# Shaping a nanobody against a K Homology domain protein

The starting design is a 123-residue nanobody with no reliably predicted position on its target, a K Homology domain-containing protein from Candidatus Thermoplasmatota. Every structure and outcome here is computed, with changes judged by how a model scores the predicted interface rather than by experiment.

Target sequence: MTEQNLRIIEVKTLQNAREEISKIGSDPESIEIMAPKAILKVIKLENVVLQDAIIIKQDMLSIGGEVAVPKNTFELHEKTGDILIIGNLKQLKELVIKLKRHYSRLKNIANKLDILLREVN

Starting nanobody: QVQLVESGGGMVQPGGSLRLSCAASGFTSSVILEHWVRRAPGKGPEWVSTITQPTGSTYYADSVKGRFTISRDNAKNTLYLQMNSLKPEDTALYYCAKFVEDPSNPGEVHIYWGQGTQVTVSS

Folding the sequences together gives this model.
């Protein structure tokens, strides 16, 4: 008789994700597609123009991620604030692509994010 | 000279509809973002909706999703907000705002906004 058991496992790195997915017996080609989806990151970006933060948040929401923004973000003054970009590695890479389509300040943020994401093993 | 002029506000009963317009003139720089923002009596600004250029992607605050539609007529250089199923809590002064990139300094941007048009939703 077989039993269905549930447990939470800790997956912190892409290599850990690949190993756990491989243990399931998944198609080797699918491992690279699935592994980034198991890696959650919370990325702090400091001193963001709050109009830019609106676009970053809305694009990330459309992807299924999240961005925490200051409560006064929509006062429409030329102010800055810190934000948290929250998502798995696949979502964060999708955000880079979306932000690269926007005006120069967002393209610069996208490039910085892209570099940071390359450092995730 | 840059000008943004909102129109189309007025009094309407709950459940009614209005269409706001924002006519623009004098822009010589690339417009990046176009917003509708509202300010209720005694409250700070509340973002309502955004449309991006050149992609035309649209974004809405949760409080208006499914009821409001932002659009743009490029030939008339006019931004619209179609407001349906209006509620008393939609009562506010509605502003359009345009976020423009300086072509001489691509990293510099400016926000222009109009004087606002009043929307009152009351029985």
């Amino acid at each position: 008789m077989t039993e269905q058991n549930l447990r939470i496992i800790e997956v912190k790195t892409l290599q850990n994700a690949r190993e756990e997915i491989s243990k399931i017996g998944s198609d080797p080609e699918s491992i690279e597609i699935m592994a980034p989806k198991a890696i959650l990151k919370v990325i702090k970006l400091e001193n963001v123009v709050l109009q830019d933060a609106i676009i970053i948040k809305q694009d990330m929401l459309s992807i299924g991620g999240e961005v925490a923004v200051p409560k006064n973000t929509f006062e429409l003054h030329e102010k800055t604030g810190d934000i948290l970009i929250i998502g798995n590695l696949k979502q964060l890479k999708e955000l880079v692509i979306k932000l690269k389509r926007h005006y120069s300040r967002l393209k610069n943020i996208a490039n910085k994010l892209d570099i940071l994401l390359r450092e995730v093993n | 000279q840059v000008q943004l002029v909102e129109s189309g506000g007025g009094m309407v009963q709950p459940g009614g509809s209005l269409r706001l317009s924002c006519a623009a003139s004098g822009f010589t720089s690339s417009v990046i973002l176009e917003h509708w923002v509202r300010r209720a009596p005694g409250k700070g600004p509340e973002w309502v909706s955004t449309i991006t250029q050149p992609t035309g992607s649209t974004y809405y605050a949760d409080s208006v999703k499914g009821r409001f539609t932002i659009s743009r007529d490029n030939a008339k250089n006019t931004l619209y907000l179609q407001m349906n199923s209006l509620k008393p809590e939609d009562t506010a002064l509605y502003y359009c705002a345009k976020f423009v990139e300086d072509p001489s300094n691509p990293g510099e941007v400016h926000i222009y906004w109009g004087q606002g048009t009043q929307v009152t939703v009351s029985s």

Numbering runs sequentially along each chain, not by an antibody scheme. Each candidate changes the best nanobody so far, the incumbent, and is compared with it.

## 1. Ile111Gln

What does a polar side chain do at position 111 of CDR3? Ile111Gln leaves the score about level and is not kept. Neither version has a dependable pose, so contacts cannot say why.

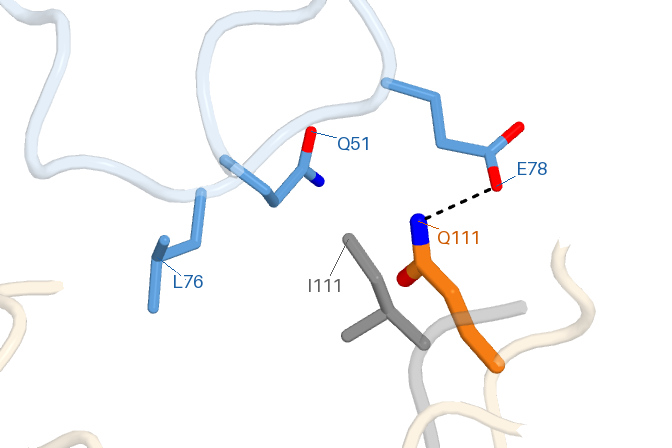
Ile111Gln is shown with the old side chain gray, the new one orange, and target Gln51, Leu76 and Glu78 blue. Dashes in these pictures mark polar contacts in a single prediction; the text goes by what most predictions agree on, which may be fewer bonds.

## 2. Phe99Lys

How about trading a CDR3 ring for a positive charge? Phe99Lys is predicted to bind more weakly and is dropped. The charge may be unwelcome, though without a settled pose that is a guess.

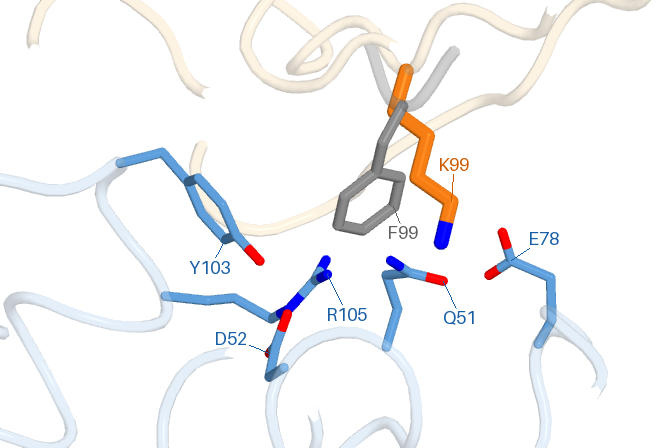
Phe99Lys appears with target Gln51, Asp52, Glu78, Tyr103 and Arg105.

## 3. Phe99Met

What if that position stays hydrophobic but becomes flexible? Phe99Met roughly ties with the incumbent, which stays. The placement remains uncertain, but the ring seems to offer nothing that methionine cannot.

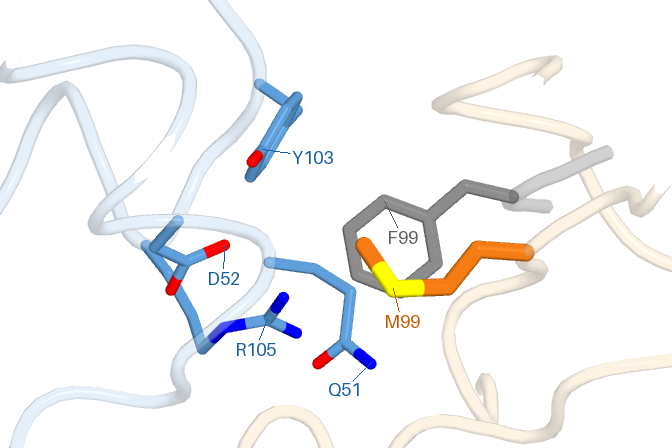
Phe99Met is drawn with target Gln51, Asp52, Tyr103 and Arg105.

## 4. Thr52Ser

Does one methyl group in CDR2 matter? Thr52Ser is predicted to be harmless, with no gain to carry forward. Both side chains are small alcohols, and neither settles the nanobody onto a site.

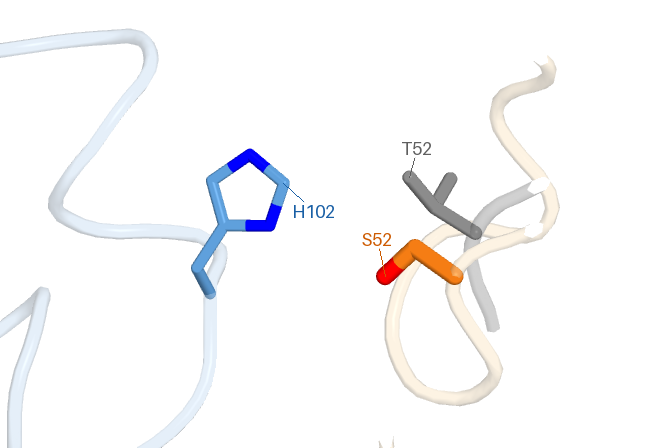
Thr52Ser is shown near target His102.

## 5. Gln53Val

Next door, what comes of swapping an amide for a branched hydrocarbon? Gln53Val makes little difference to the score and is set aside. There is still no trustworthy interface to interpret.

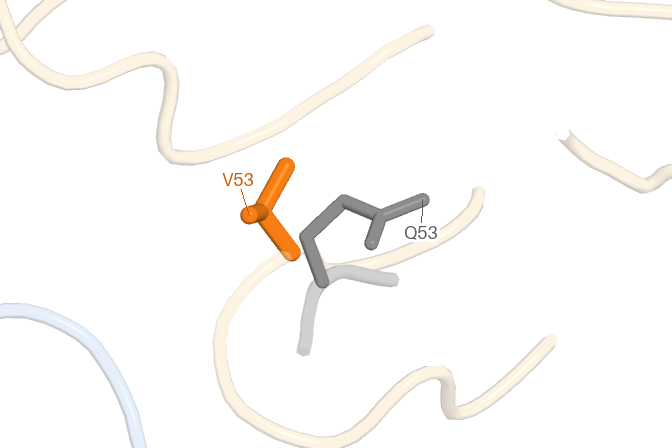
Gln53Val is shown with no target residue near enough to draw.

## 6. Ile111Phe

How does an aromatic ring fare at position 111? Ile111Phe comes out ahead in the prediction and becomes the incumbent. A credible pose emerges, with the ring against target Gln51, Leu76 and Glu78 and the residue's backbone hydrogen-bonded to that glutamate. The broader side chain probably helps seat CDR3.

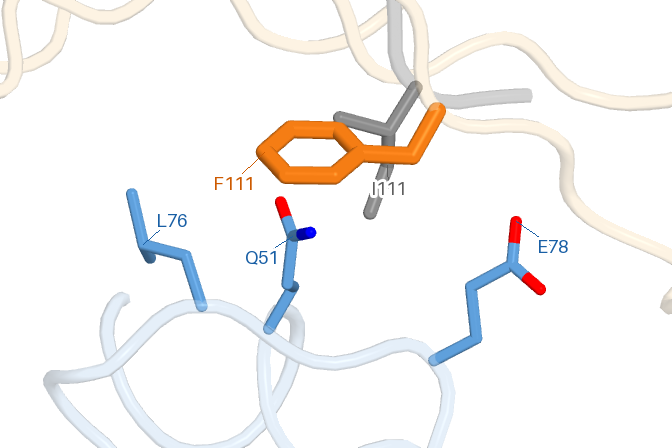
Ile111Phe appears with target Gln51, Leu76 and Glu78.

## 7. Phe99Asp

What does a negative charge do at position 99? Phe99Asp is far superior by the score and is adopted. Phenylalanine lies against target Val49 and Gln51, whereas aspartate both touches and hydrogen-bonds to Gln51 and forms a salt bridge with target Arg105. That nearby positive charge could also explain lysine's poor showing.

Elsewhere, binder His35 and Trp47 leave target Leu76. His35 picks up target Gln51 and, along with binder Val37, meets target Phe74.

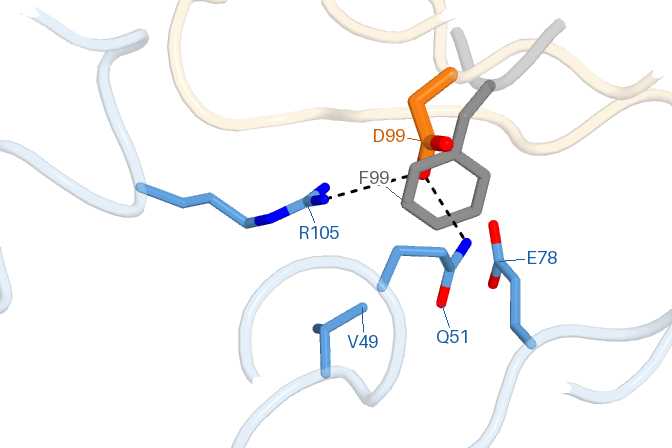
Phe99Asp is drawn with target Val49, Gln51, Glu78 and Arg105.

## 8. Leu33Tyr, Tyr59Ser and Glu101Gln

What follows from one change in each CDR? Together, Leu33Tyr, Tyr59Ser and Glu101Gln are predicted to be very harmful and are discarded. The pose becomes unreliable.

In the incumbent, Leu33 rests on target Ile55 and Tyr103, and Glu101 hydrogen-bonds to target Ser104. Binder Tyr59 lies along the target helix at Ile55, Gln58 and Asp59, hydrogen-bonding to target Asp59 and His102. Serine is probably too short for that job, but no single change can be blamed.

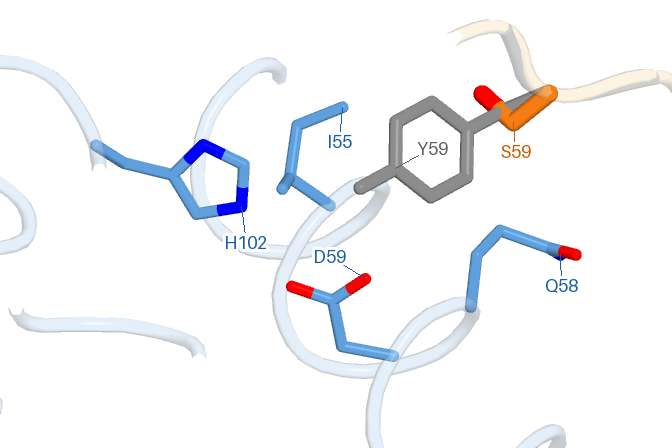
Tyr59Ser is overlaid on the earlier pose, with target Ile55, Gln58, Asp59 and His102.

## 9. His35Phe and Asp99Leu

What if polar residues in CDR1 and CDR3 turn hydrophobic? The candidate with His35Phe and Asp99Leu falls behind in the prediction, so the incumbent stands. Position 35 keeps target Phe74 but loses Gln51. Leucine at 99 touches target Ile55, giving up aspartate's bonds to Gln51 and Arg105.

The pose shifts too, moving binder Thr50 from target Ile55 to Gln58. Losing the polar network is a plausible cause, though the two changes are not separated.

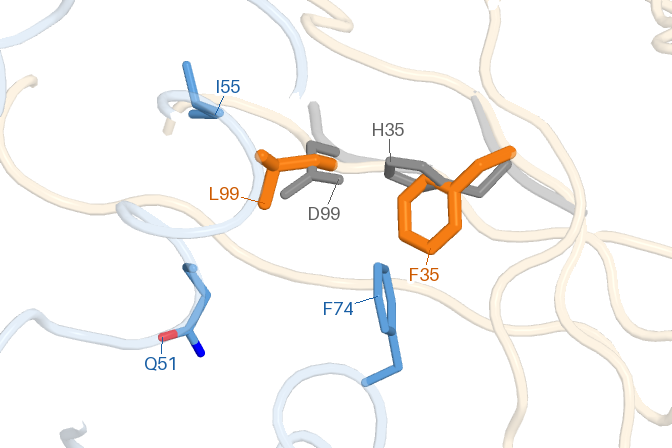
His35Phe and Asp99Leu appear with target Gln51, Ile55 and Phe74, the old binder overlaid on the new pose.

## 10. Leu33Trp and Asp99Tyr

How do large rings suit positions 33 and 99? Leu33Trp with Asp99Tyr is far inferior by the score and is rejected. No dependable pose remains. Tyrosine removes the charge paired with target Arg105, and tryptophan may crowd target Ile55 and Tyr103, where leucine fits. Either could be responsible.

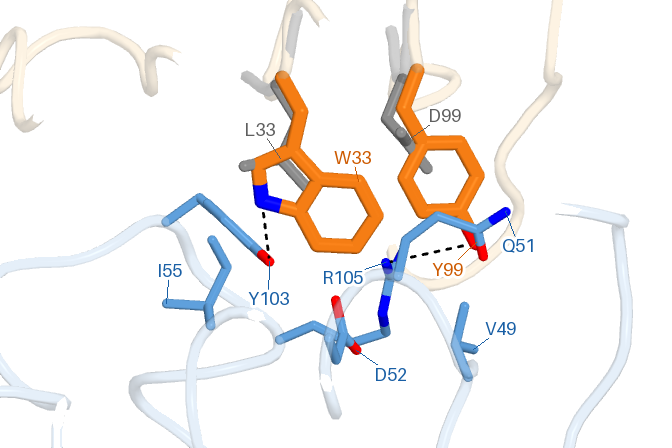
Leu33Trp and Asp99Tyr are shown with target Val49, Gln51, Asp52, Ile55, Tyr103 and Arg105.

## 11. Thr52Ile and Thr55Ser

What happens when two CDR2 threonines are replaced? With Thr52Ile and Thr55Ser, the nanobody is predicted to bind more tightly, and both are kept. Thr52 only grazes target Ile55 and His102, while isoleucine presses against both and against Tyr103.

Position 55 lets go of target Arg101, and the hydrogen bonds from binder Glu101 and Phe111 disappear. Fuller hydrophobic packing at 52 may outweigh these losses, although that change is never tested alone.

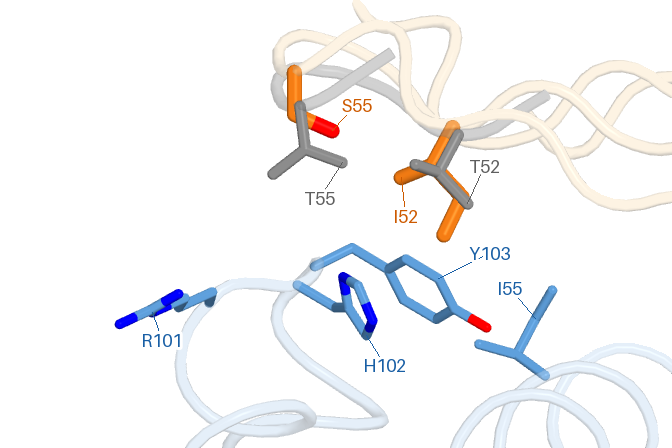
Thr52Ile and Thr55Ser appear with target Ile55, Arg101, His102 and Tyr103.

## 12. Gly107Asn

Does giving a CDR3 glycine a side chain matter? Gly107Asn is computed to be about neutral and is not adopted. A faint touch on target Ser104 becomes faint touches on Arg105 and Asn108. Binder Glu101 regains hydrogen bonding to target Ser104 while binder Asp99 loses its salt bridge, so gains and losses may cancel.

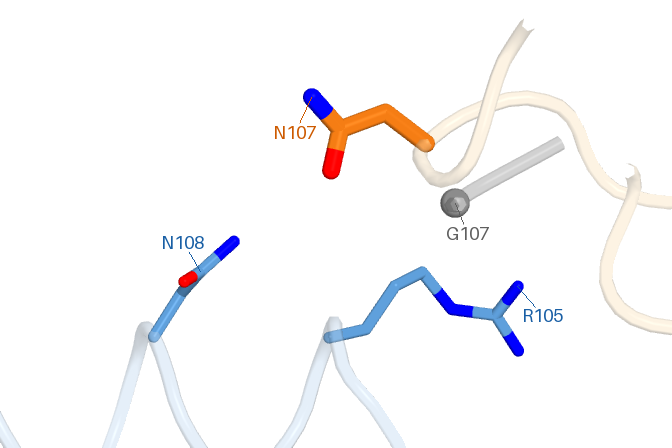
Gly107Asn is drawn with target Arg105 and Asn108, the old binder overlaid on the new pose.

## 13. Val109Thr

What if a CDR3 valine trades a methyl for a hydroxyl? Val109Thr is computed to be unfavorable, and valine stays. Valine leans on target Arg105, which threonine hardly reaches, and binder Val37, Asp99 and Trp113 also lose packing. The arginine's hydrocarbon stem may prefer a nonpolar neighbor.

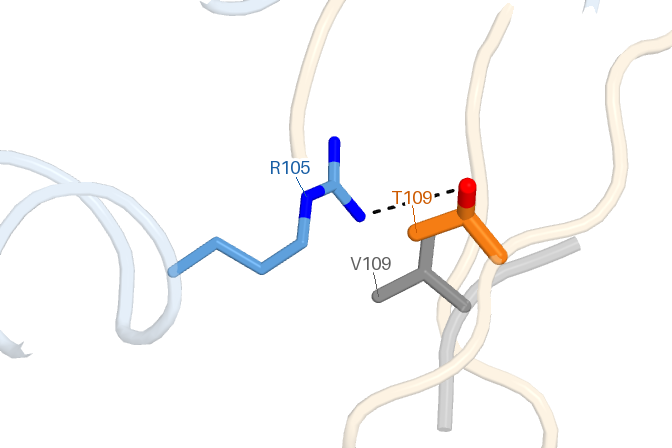
Val109Thr is shown beside target Arg105.

## 14. Val31Ile

Does an extra carbon in CDR1 register? Val31Ile scores much like the incumbent, which remains. Neither residue holds a lasting contact with the target, which likely explains the indifference.

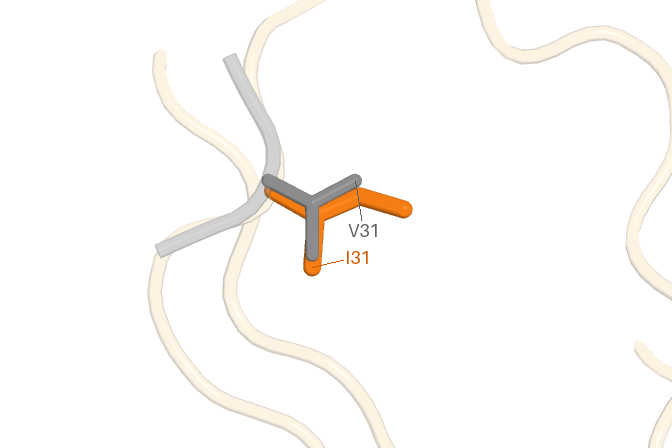
Val31Ile appears with no target residue close enough to include.

## 15. Val109Trp

How does position 109 take a much larger side chain? Tryptophan is predicted to be harmless but no better, so Val109Trp is left out. It keeps valine's contact with target Arg105 and adds Tyr103, showing that extra contact need not raise the score.

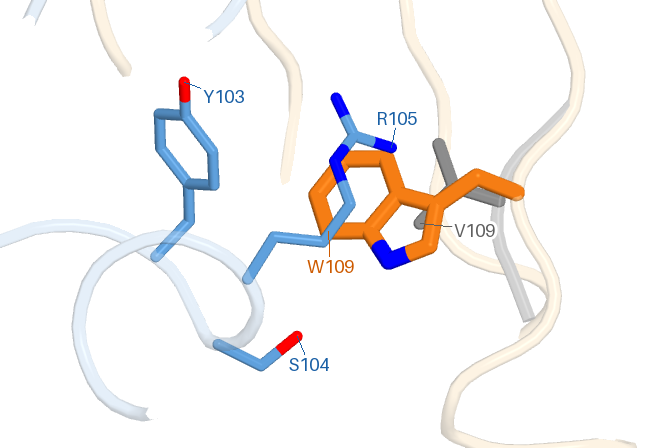
Val109Trp is drawn with target Tyr103, Ser104 and Arg105.

## 16. Gln53Thr, Pro54Glu and Phe111Leu

What comes of altering CDR2 while removing the ring at 111? Gln53Thr, Pro54Glu and Phe111Leu are jointly predicted to be helpful, and all enter the incumbent. Position 53 still has no steady partner, and Glu54 merely brushes target Tyr103.

Leu111 keeps target Gln51, Leu76 and His77, trades Phe74 for Glu78, and restores the backbone hydrogen bond to that glutamate. Binder Pro45 gains target Glu75, while binder Ile52 loses target Ile55. CDR3 may sit better, but the credit belongs to the set.

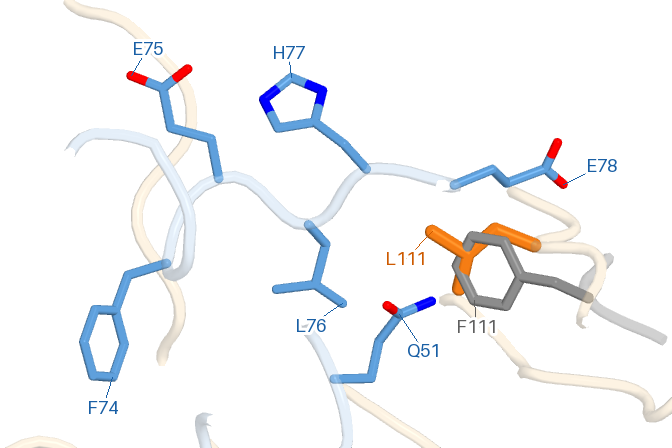
Phe111Leu appears with target Gln51, Phe74, Glu75, Leu76, His77 and Glu78.

## 17. Leu111Tyr

And a ring bearing a hydroxyl at 111? Leu111Tyr comes out about even in the prediction, so leucine stays. Tyrosine retains leucine's contacts, reaches target Phe74 and hydrogen-bonds to the backbone of target Glu75. The contacts do not explain why this brings no gain.

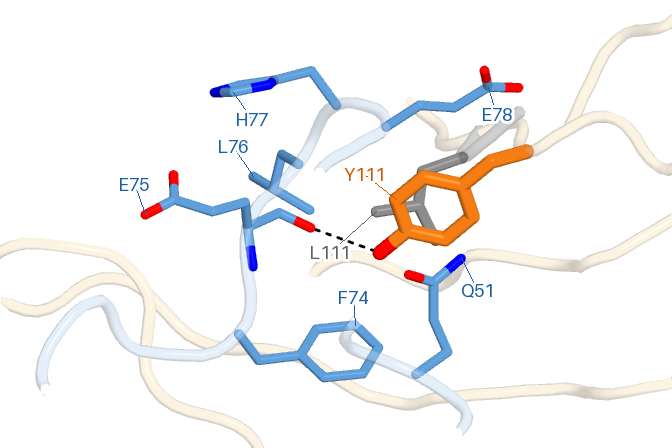
Leu111Tyr is shown with target Gln51, Phe74, Glu75, Leu76, His77 and Glu78.

## 18. Ile32Arg, Val109Leu and Leu111Phe

How does a charge in CDR1 combine with two hydrophobic swaps in CDR3? Ile32Arg, Val109Leu and Leu111Phe land far behind in the prediction and are dropped. Arginine loses isoleucine's hold on target Tyr103, although Leu109 meets target Arg105 more fully than valine does.

Phe111 touches target Phe74 and Leu76 but gives up Gln51, His77 and Glu78, including the backbone bond. Since phenylalanine is accepted at 111 earlier and position 109 tolerates bulk, Arg32 is the likeliest culprit, though an unproven one.

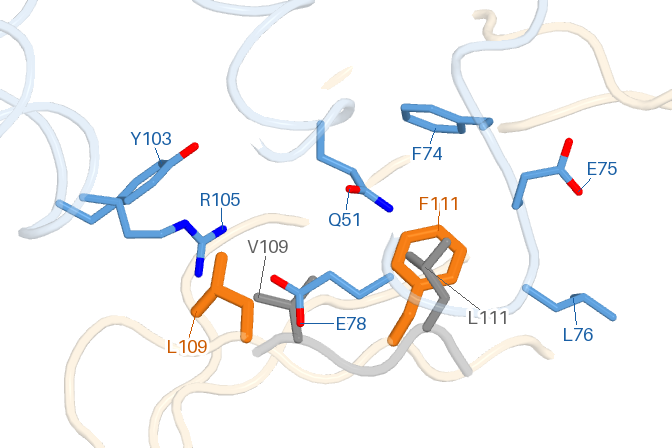
Val109Leu and Leu111Phe are drawn with target Gln51, Phe74, Glu75, Leu76, Glu78, Tyr103 and Arg105.

## What the target asks of a binder

The best design is candidate 16, which differs from the start by Thr52Ile, Gln53Thr, Pro54Glu, Thr55Ser, Phe99Asp and Ile111Leu. It is far superior to the start by the score, and its interface is modelled with moderate confidence.

Final nanobody: QVQLVESGGGMVQPGGSLRLSCAASGFTSSVILEHWVRRAPGKGPEWVSTIITESGSTYYADSVKGRFTISRDNAKNTLYLQMNSLKPEDTALYYCAKDVEDPSNPGEVHLYWGQGTQVTVSS

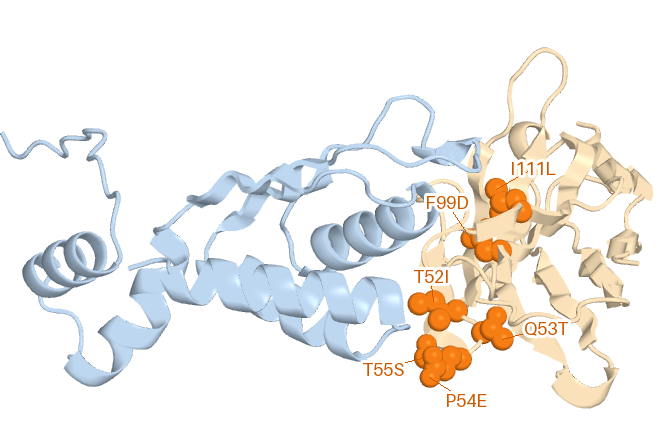
The whole complex shows the target in pale blue, the binder in pale orange, and side chains that differ from the start as orange spheres.

The predictions favor a polar anchor amid hydrophobic packing. The anchor is aspartate at binder position 99, hydrogen-bonded to target Gln51; its salt bridge to Arg105 appears in only some models. Position 111 does well with leucine or an aromatic residue against target Gln51 and the loop from Leu76 to Glu78.

Nonpolar side chains at binder positions 32, 33 and 52 cover target Tyr103, while binder Tyr59 offers a ring and hydrogen bonding around target Asp59. Binder His35 and framework residues Val37, Pro45, Trp47 and Trp113 surround the target stretch from Phe74 to Leu76.

The predictions argue against lysine at 99 and threonine at 109. With less certainty about individual causes, they also disfavor combinations that remove Asp99, shrink Tyr59, put a large ring at 33 or place a positive charge at 32.